Scientist: How does an antibody grip a surface where acidic side chains lie among aliphatic and aromatic ones? Burying a carboxylate costs hydration, while the greasy patches beside it need covering. Our target is a bacterial DUF7716 domain-containing protein.

Target sequence: MKLRDVLLKSEELDENDVVFAMKPWSLETEAKVVSFAPGDFVPRFLQDDLFEYFLEAPLIADIRSQITDEGGDPEEVLRILLYYAENDAFLQR

Starting antibody variable domains: VH: EVKLVESGEGLVKPGGSLKLSCAASGFTFGDYGMSWVRQTPEKRLDWVAYINKIGNVTYYADTVKGRFTISRDNARNTLYLQMSSLKSEDTAMYYCTREEKRAYYYGMDVWGTGTTVTVSS VL: DIVMTQSQKFMSTSVGDRVSVTCKASQNVRKRVAWYQQKSGQSPKVVIYSASYRYSGVPDRFTGSGSGTDFTLTISNVQSEDLAEYFCHQKYFGTSTFGGGTKLEIK

Structure prediction before any mutation:
């Protein structure tokens, strides 16, 4: 599953879902969605896989909501999500 | 053992300068964003500055913007805070903190022991 | 700037009681709230993140709740070691602010 497709359908994610993606990160990279019970430890890497923690569903929803409220379109949301995952920061607007 | 240790304490006059350091150990320093947080004599916690894991993005509290500079040296596992134009309200215990984003968009899961800055005539 | 308000500066309770520490944000911060415990002479330690999730090793008598602007840290079956100051904290995309703190005293 491509990261782009996961992020475009992010409204379908459960609040316990975590997105993992293969480095180097791009919208075309492979991604997996894994659910964790509240309070469970979320690993940096899926077992023996190249899939690394990308972002969790509540954070994706929060960022999407803010950018949409500021007039951003879906493609801008995707770009900002990718940047935030890489940098722990927003692109300066 | 994950550990953060600040240094550079000092007594300075208003308008003076001071540089703080924070030595990190027990984790991969370059994987984490870092912050400085200060605790005033009145025990308020004031976030001061943030730097991302690479060091190319910084944020500052309005009260220190233009006067303080956060930086990091990932090869030396060290975080820095350069303080200039110090004011009496900058008197505080300064903590180095590790930002952890994994699992939950989250604040500061590791705190240092703190170092004291006193700004007094 | 987002202001985090802890209206109660001091609270007194007894072992076995249930207490709630409250925090109000000046604008919608969704669930981007953490709670820190600071015991005398120590650095703060995170106890709750994302409004309601306990940090590893935190007893399940600590619970967090809330979303948007109103947040609560509840300590059930209070123990003597819970004597501390408690701070709420919000993170807004790289910047953050703390509440003023609530000091919990155990009789």
């Amino acid at each position: 599953m491509k990261l782009r497709d996961v992020l475009l359908k992010s409204e379908e994610l459960d609040e316990n879902d975590v997105v993992f993606a293969m480095k180097p990160w791009s919208l075309e990279t492979e991604a997996k969605v894994v659910s964790f019970a509240p309070g469970d430890f979320v690993p940096r890497f899926l077992q023996d896989d190249l899939f690394e923690y990308f972002l969790e569903a509540p954070l994706i929803a929060d960022i999407r909501s803010q950018i949409t409220d500021e007039g951003g379109d879906p493609e801008e949301v995707l770009r900002i999500l990718l940047y935030y995952a890489e940098n722990d920061a927003f692109l300066q607007r | 053992e994950v550990k953060l240790v600040e240094s550079g304490e000092g007594l300075v006059k208003p308008g003076g300068s001071l540089k703080l350091s924070c030595a990190a150990s027990g984790f991969t320093f370059g994987d984490y964003g870092m912050s400085w947080v200060r605790q005033t004599p009145e025990k308020r916690l004031d976030w001061v500055a943030y730097i991302n894991k690479i060091g190319n993005v910084t944020y500052y509290a309005d009260t220190v913007k233009g006067r303080f500079t956060i930086s990091r040296d990932n090869a030396r596992n060290t975080l820095y805070l350069q303080m200039s134009s110090l004011k009496s309200e900058d008197t505080a215990m300064y903590y180095c903190t590790r930002e952890e984003k994994r699992a939950y968009y989250y604040g500061m899961d590791v705190w240092g022991t703190g170092t004291t800055v006193t700004v007094s005539s | 700037d987002i202001v985090m308000t802890q209206s109660q500066k001091f609270m007194s309770t007894s072992v076995g009681d249930r207490v709630s520490v409250t925090c109000k944000a000046s604008q919608n911060v969704r669930k981007r709230v953490a709670w820190y415990q600071q015991k005398s002479g120590q650095s703060p330690k995170v106890v709750i993140y994302s409004a309601s999730y306990r940090y590893s090793g935190v007893p399940d008598r600590f619970t967090g709740s809330g979303s948007g602007t109103d947040f609560t840290l509840t300590i059930s079956n209070v123990q003597s070691e819970d004597l501390a100051e408690y701070f709420c904290h919000q993170k807004y995309f790289g910047t953050s602010t703390f509440g003023g703190g609530t000091k919990l005293e155990i009789k």

Colleague: All structures and binding outcomes here are computational predictions, and none has been measured. Numbering runs sequentially along each chain. Initially, light R30 and R32 form salt bridges with target D62, light F93 lies against target I63, Q66 and F90, and heavy CDR-H2 hydrogen-bonds to the target backbone around N87. Each variant is compared with the incumbent, the best design so far.

Scientist: What does heavy K53G/light R32K do?

Colleague: Predicted affinity falls, so the starting design stays. Heavy K53 had bonded to the backbone of target E86, and light R32 had paired with target D62. The variant has no reliable placement, so I can't say which mutation is responsible.

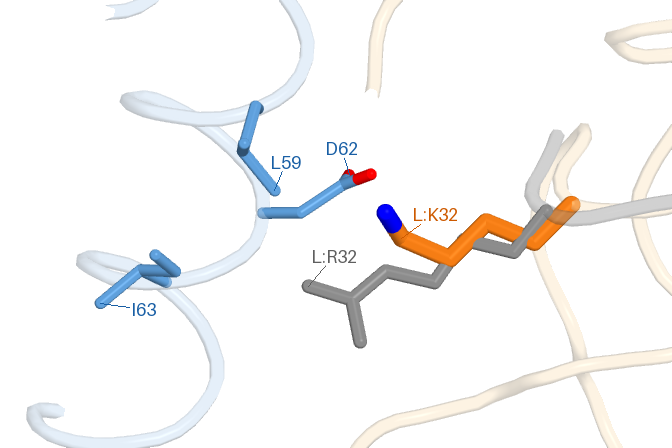
Light R32K near target L59, D62 and I63, with the old side chain gray, the new one orange and target residues blue. Dashes in these pictures mark polar contacts in a single prediction; some don't hold up in repeat predictions, and the text doesn't count them.

Scientist: And light Y53W?

Colleague: Predicted affinity is essentially unchanged, and the mutation is left behind. The larger ring trades target P38 for F36 as the antibody shifts. New packing appears elsewhere, but salt bridges to target R44 and D62 disappear, perhaps cancelling the gain.

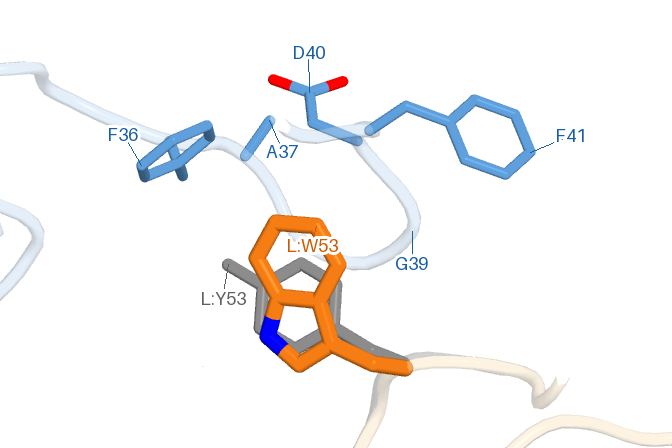
Light Y53W near target F36, D40 and F41.

Scientist: What about heavy K101R/light F93L?

Colleague: Predicted affinity rises, making this the incumbent. In CDR-H3, the lysine only grazed target D88. Arginine forms a salt bridge with it and hydrogen-bonds to the backbone of target Y53, F54 and A85, as its broad guanidinium group allows. In CDR-L3, the leucine keeps target I63 and F90 and exchanges Q66 for nonpolar L59. Either mutation could be helping. The pose also shifts, and light R32 now pairs with target E56.

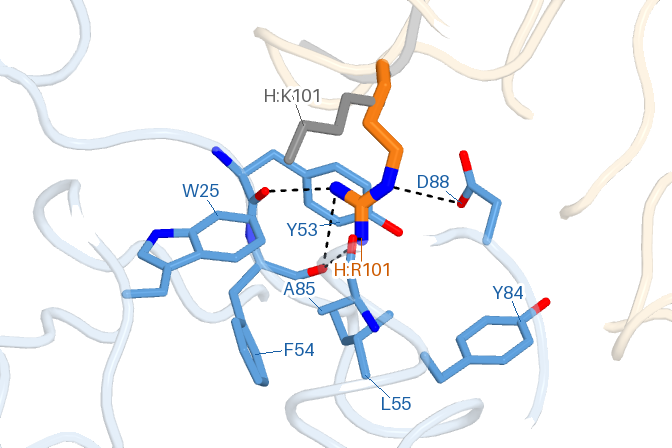
Heavy K101R near target Y53, F54, A85 and D88.

Scientist: How does heavy Y50H/Y104D fare?

Colleague: Predicted affinity falls sharply, and the incumbent holds. Heavy H50 loses the tyrosine's hydrogen bond to the backbone of target N87. Heavy Y104 had rested on target V18 and E56, whereas aspartate brings negative charge up against E56. Both the lost bond and the repulsion are plausible costs.

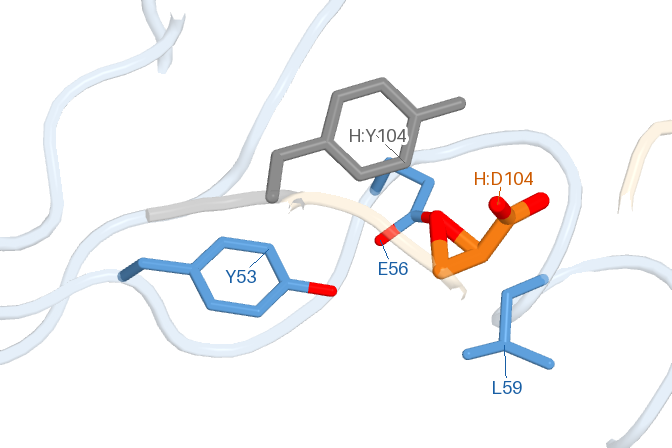
Heavy Y104D near target Y53, E56 and L59.

Scientist: Suppose we make light R32E alone.

Colleague: That brings a large fall in predicted affinity, and it is dropped. This CDR-L1 arginine had a salt bridge with target E56. No dependable pose emerges for the glutamate, but placing one acid opposite another is a likely cause.

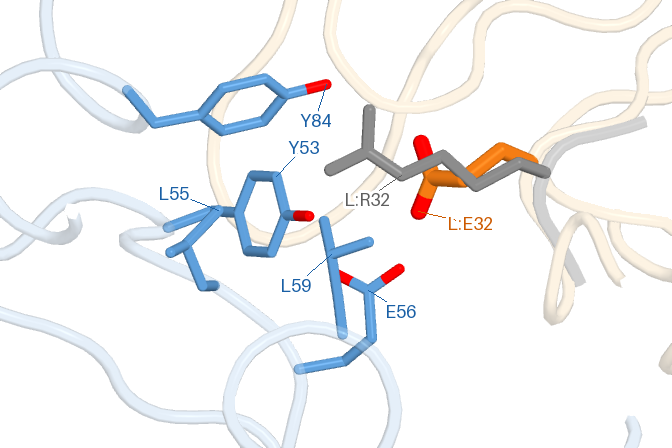
Light R32E laid onto the earlier design's pose, near target E56, L59 and Y84.

Scientist: What happens with heavy N52G/N56D?

Colleague: Predicted affinity holds about level, so the incumbent remains. Glycine gives up heavy N52's hydrogen bond to target N87, and heavy position 56 stays at the fringe. Either that bond is worth little, or new contacts compensate, including a salt bridge from light K91 to target D88.

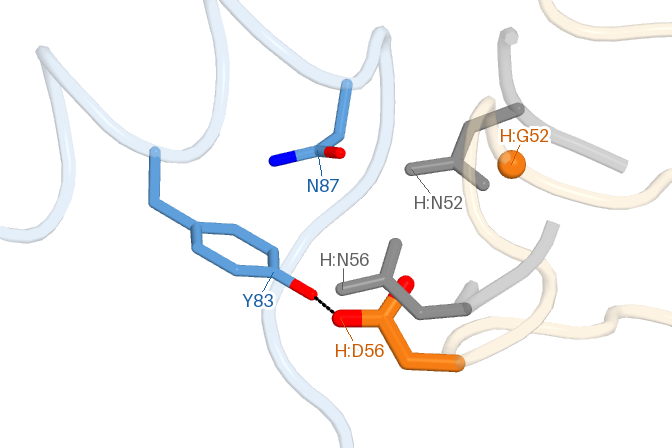
Heavy N52G/N56D near target Y83 and N87.

Scientist: And light R30K/G94I?

Colleague: Predicted affinity falls, and neither is kept. Light K30 preserves the salt bridge to target D62 but loses arginine's packing on P58. Light I94 reaches target F90, where glycine only brushed Y84. The antibody shifts, and heavy R101 loses its bond to the backbone of target Y53, so the new packing may come at the expense of existing contacts.

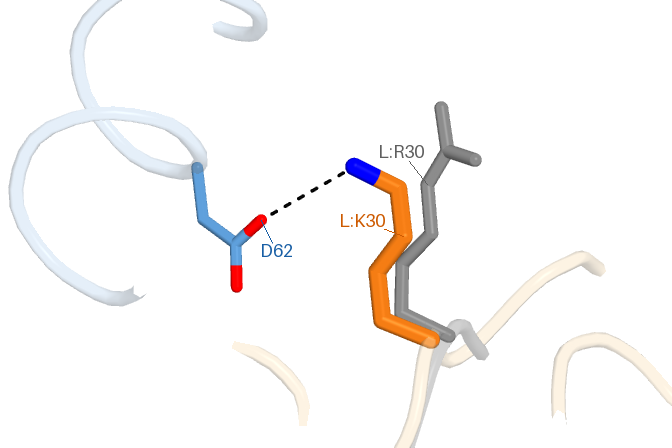
Light R30K near target D62.

Scientist: What comes of heavy R102L/light R32F?

Colleague: A fall in predicted affinity, leaving the incumbent in place. Heavy L102 settles against target R44 and Y53, where arginine had only skimmed Y53. Light F32 covers target L59 but has no polar group to replace the salt bridge with E56. That loss may outweigh the packing, though the mutations aren't separated.

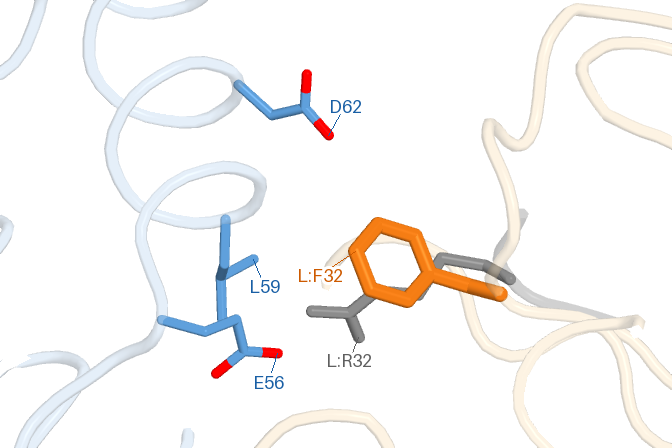
Light R32F near target E56, L59 and D62.

Scientist: How about heavy V57L/light Y92F?

Colleague: Predicted affinity falls steeply, and the pair is discarded. Heavy V57 had lain against target N87, while light Y92 touched and hydrogen-bonded to target D62. Phenylalanine lacks the hydroxyl, and leucine adds bulk. Without a trustworthy pose, both remain suspects.

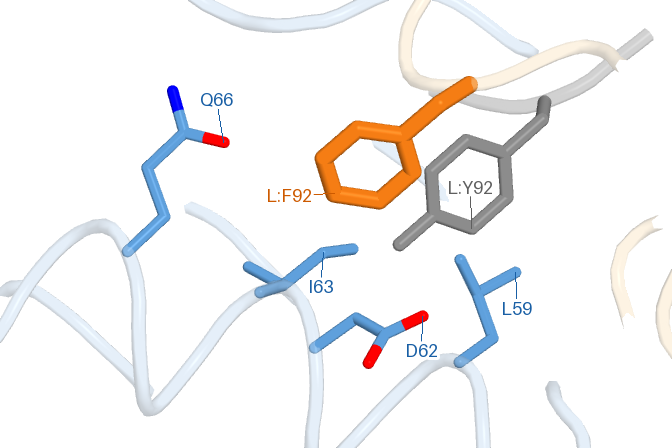
Light Y92F near target L59, D62, I63 and Q66.

Scientist: What does heavy R101W/light R30Y give?

Colleague: Lower predicted affinity, so we keep the incumbent. Tryptophan lies against target P43, R44 and Y53, abandoning the backbone bonds and the D88 salt bridge. Light Y30 hydrogen-bonds to target D69 but gives up the salt bridge with D62. In this shifted pose, the rings seem a poor exchange for charge pairing.

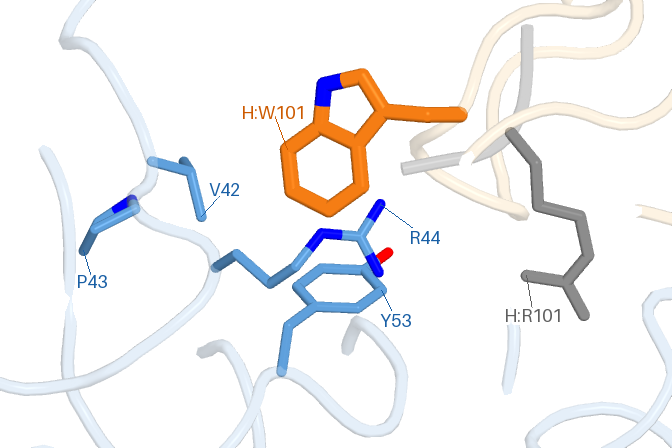
Heavy R101W near target P43, R44 and Y53.

Scientist: And light Y92V by itself?

Colleague: Predicted affinity falls a long way, and tyrosine stays. Valine makes no lasting target contact, losing both the packing and the hydrogen bond at target D62. The pose moves, and light R32 parts from target E56. I infer that tyrosine's reach and hydroxyl help seat the light chain, which fits the phenylalanine variant too.

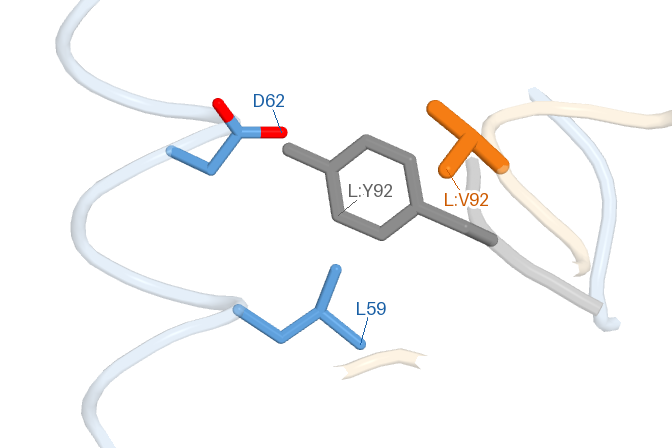
Light Y92V near target L59 and D62.

Scientist: What about light R32G?

Colleague: The predicted affinity falls heavily, so it isn't carried forward. Glycine loses the salt bridge to target E56 and offers nothing in its place, while heavy R101 lets go of target Y53. Since glycine adds no repelling charge, simply emptying this position appears costly.

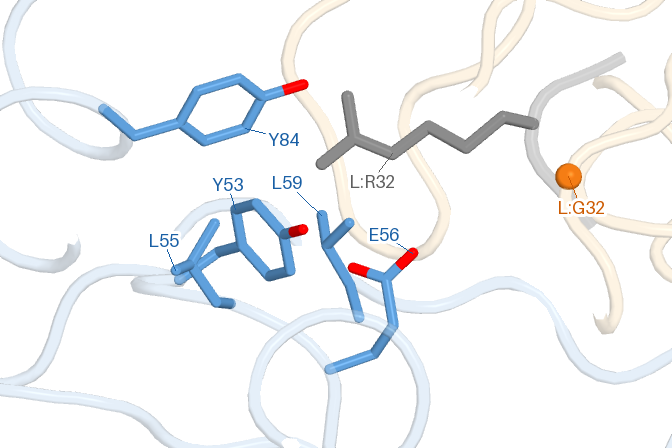
Light R32G near target Y53, E56 and L59.

Scientist: Where does light R30M/K91N leave us?

Colleague: With the same incumbent, because predicted affinity falls markedly. Light R30 had engaged target P58 and D62, while light K91 had no consistent partner. Removing positive charge near an acidic surface could hurt, but the variant's placement is too uncertain to show how.

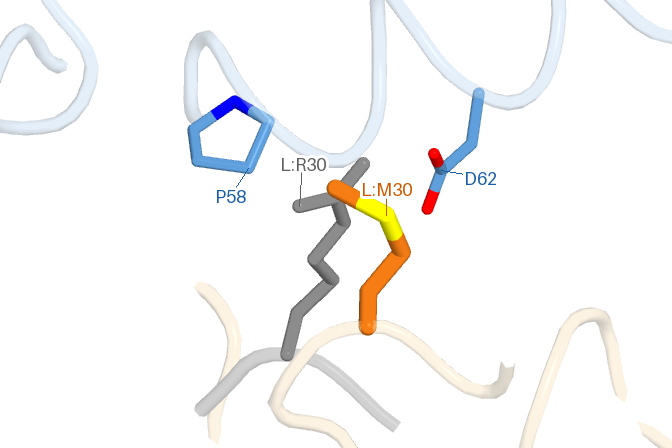
Light R30M near target P58 and D62.

Scientist: And heavy R102K?

Colleague: There is no real change in predicted affinity, and arginine is retained. It had little contact with target Y53. Lysine rests on target E52 and makes a backbone-to-backbone bond with Y53, while light Y92 loses its packing on target D62. This position seems to accept either basic residue.

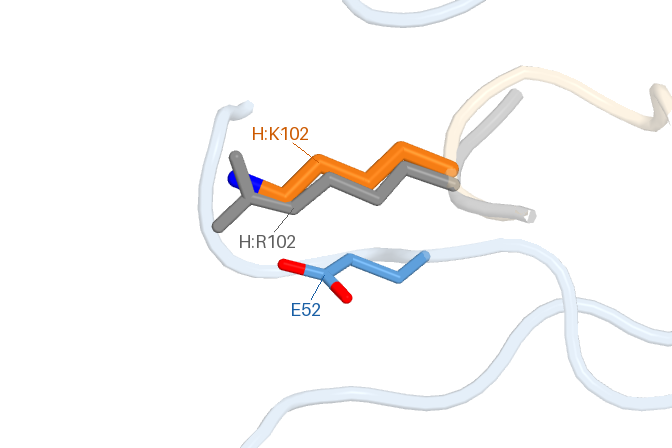
Heavy R102K near target E52.

Scientist: What does heavy N52I do?

Colleague: Predicted affinity rises, and the variant becomes the incumbent. Isoleucine packs against target N87 in place of asparagine's hydrogen bond, and neighbouring heavy K53 regains its bond to the backbone of target E86. A branched nonpolar side chain may fit here with less dehydration cost. The level result with the glycine variant also suggests the asparagine's bond is dispensable.

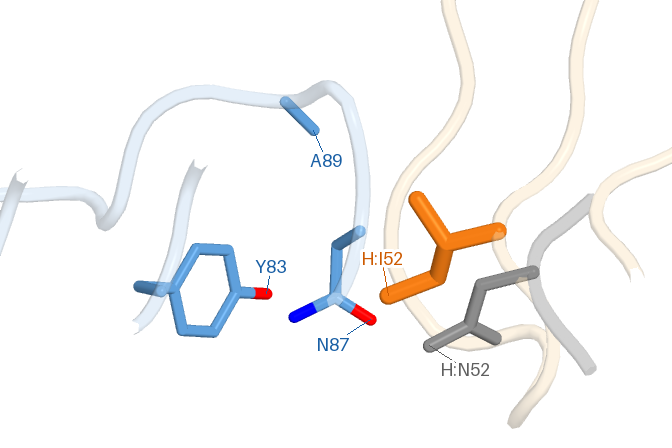
Heavy N52I near target Y83, N87 and A89.

Scientist: How does heavy A103P/light L93Y turn out?

Colleague: Predicted affinity falls substantially, so neither joins the incumbent. Proline presses on target V42 and Y53, which alanine only brushed. Light Y93 gains target Q66 and a bond to the backbone of D62, but loses leucine's contact with target L59 and its backbone bond to Y84. These contacts don't explain so large a fall, though proline might strain the loop or tyrosine crowd the patch.

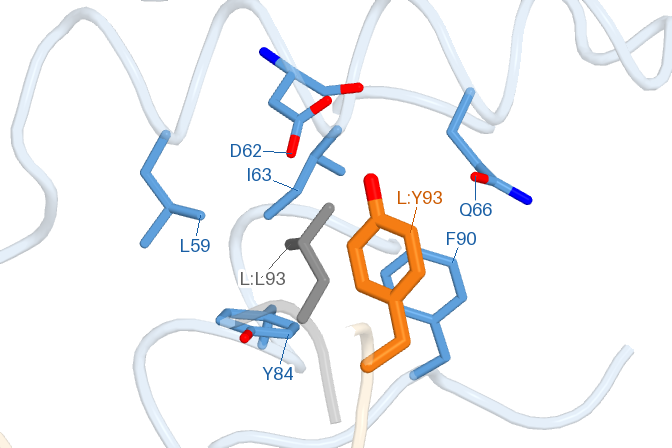
Light L93Y near target L59, I63, Y84 and F90.

Scientist: And heavy V57A?

Colleague: Up goes predicted affinity, and alanine enters the incumbent. Valine had only glancing contact with target Y83 and A89, and alanine is similarly peripheral. However, the backbone of heavy T58 now bonds to target Q92, and heavy Y59 packs against it. A smaller side chain may let this stretch approach more closely, consistent with the fall in the leucine-containing variant.

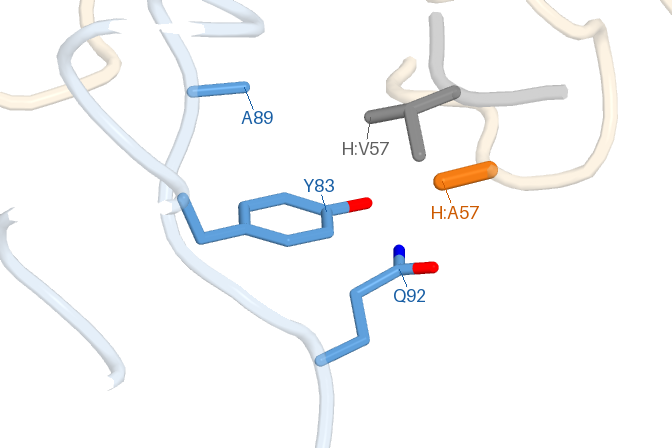
Heavy V57A near target Y83, A89 and Q92.

Scientist: What about heavy A103G/light R32Y?

Colleague: Predicted affinity rises, and both mutations are kept. Heavy G103 loosens alanine's contact with target R44. By now light R32 had salt bridges to target E56 and D88, a hydrogen bond to Y53 and packing on L59. Tyrosine gives up the charge but hydrogen-bonds to E56 and packs on both E56 and L59. Positive charge is apparently optional here, and the hydroxyl may supply what phenylalanine lacked. Still, the glycine could deserve some or all of the credit.

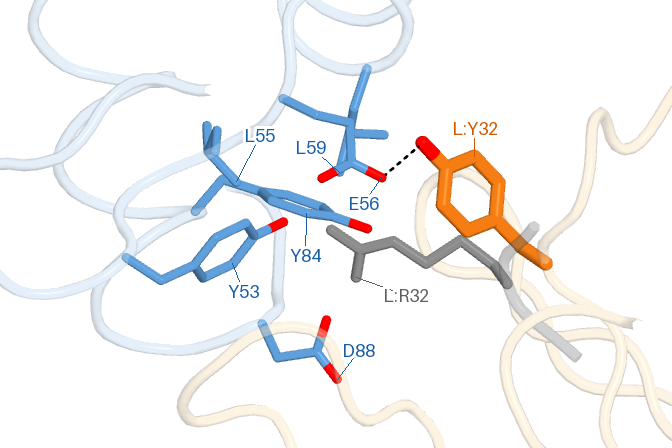
Light R32Y near target E56, L59 and D88.

Scientist: Which design is best overall?

Colleague: That one, carrying heavy N52I/V57A/K101R/A103G and light R32Y/F93L. Its predicted affinity is far above the starting design's, and its interface is modelled with confidence.

Final sequences: VH: EVKLVESGEGLVKPGGSLKLSCAASGFTFGDYGMSWVRQTPEKRLDWVAYIIKIGNATYYADTVKGRFTISRDNARNTLYLQMSSLKSEDTAMYYCTREERRGYYYGMDVWGTGTTVTVSS VL: DIVMTQSQKFMSTSVGDRVSVTCKASQNVRKYVAWYQQKSGQSPKVVIYSASYRYSGVPDRFTGSGSGTDFTLTISNVQSEDLAEYFCHQKYLGTSTFGGGTKLEIK

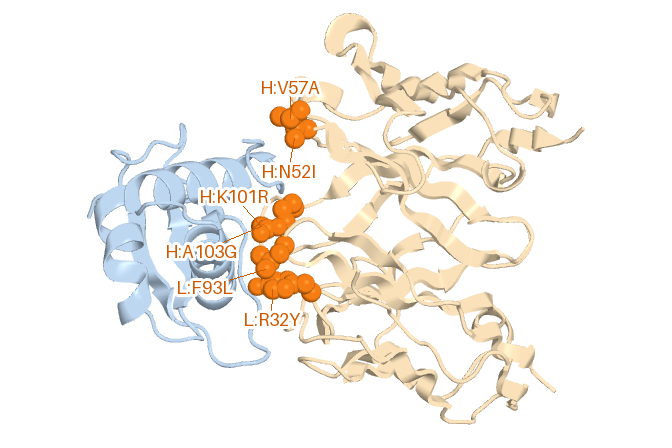
The whole final complex, with the target pale blue, the binder pale orange and side chains that differ from the start as orange spheres.

Scientist: So what does this target want from a binder?

Colleague: The predictions favor giving its acids positive charges or hydrogen-bond donors. Target D88 pairs with heavy R101 and light K91, D62 with light R30 and Y92, and E56 with light K31 and Y32. At light 32, they favor a large side chain that can both bond to target E56 and cover L59, as arginine or tyrosine does.

For packing, they favor light L93 against target I63 and F90, heavy Y104 across target V42 and Y53, and heavy I52 on target N87. Heavy Y50, K53 and Y59 hold the target backbone nearby, and heavy 57 does best small.

They disfavor an acid facing target E56, glycine at light 32 and valine at light 92. Less certainly, because those mutations came in pairs, they argue against replacing light R30 or heavy R101, even with rings that make new contacts.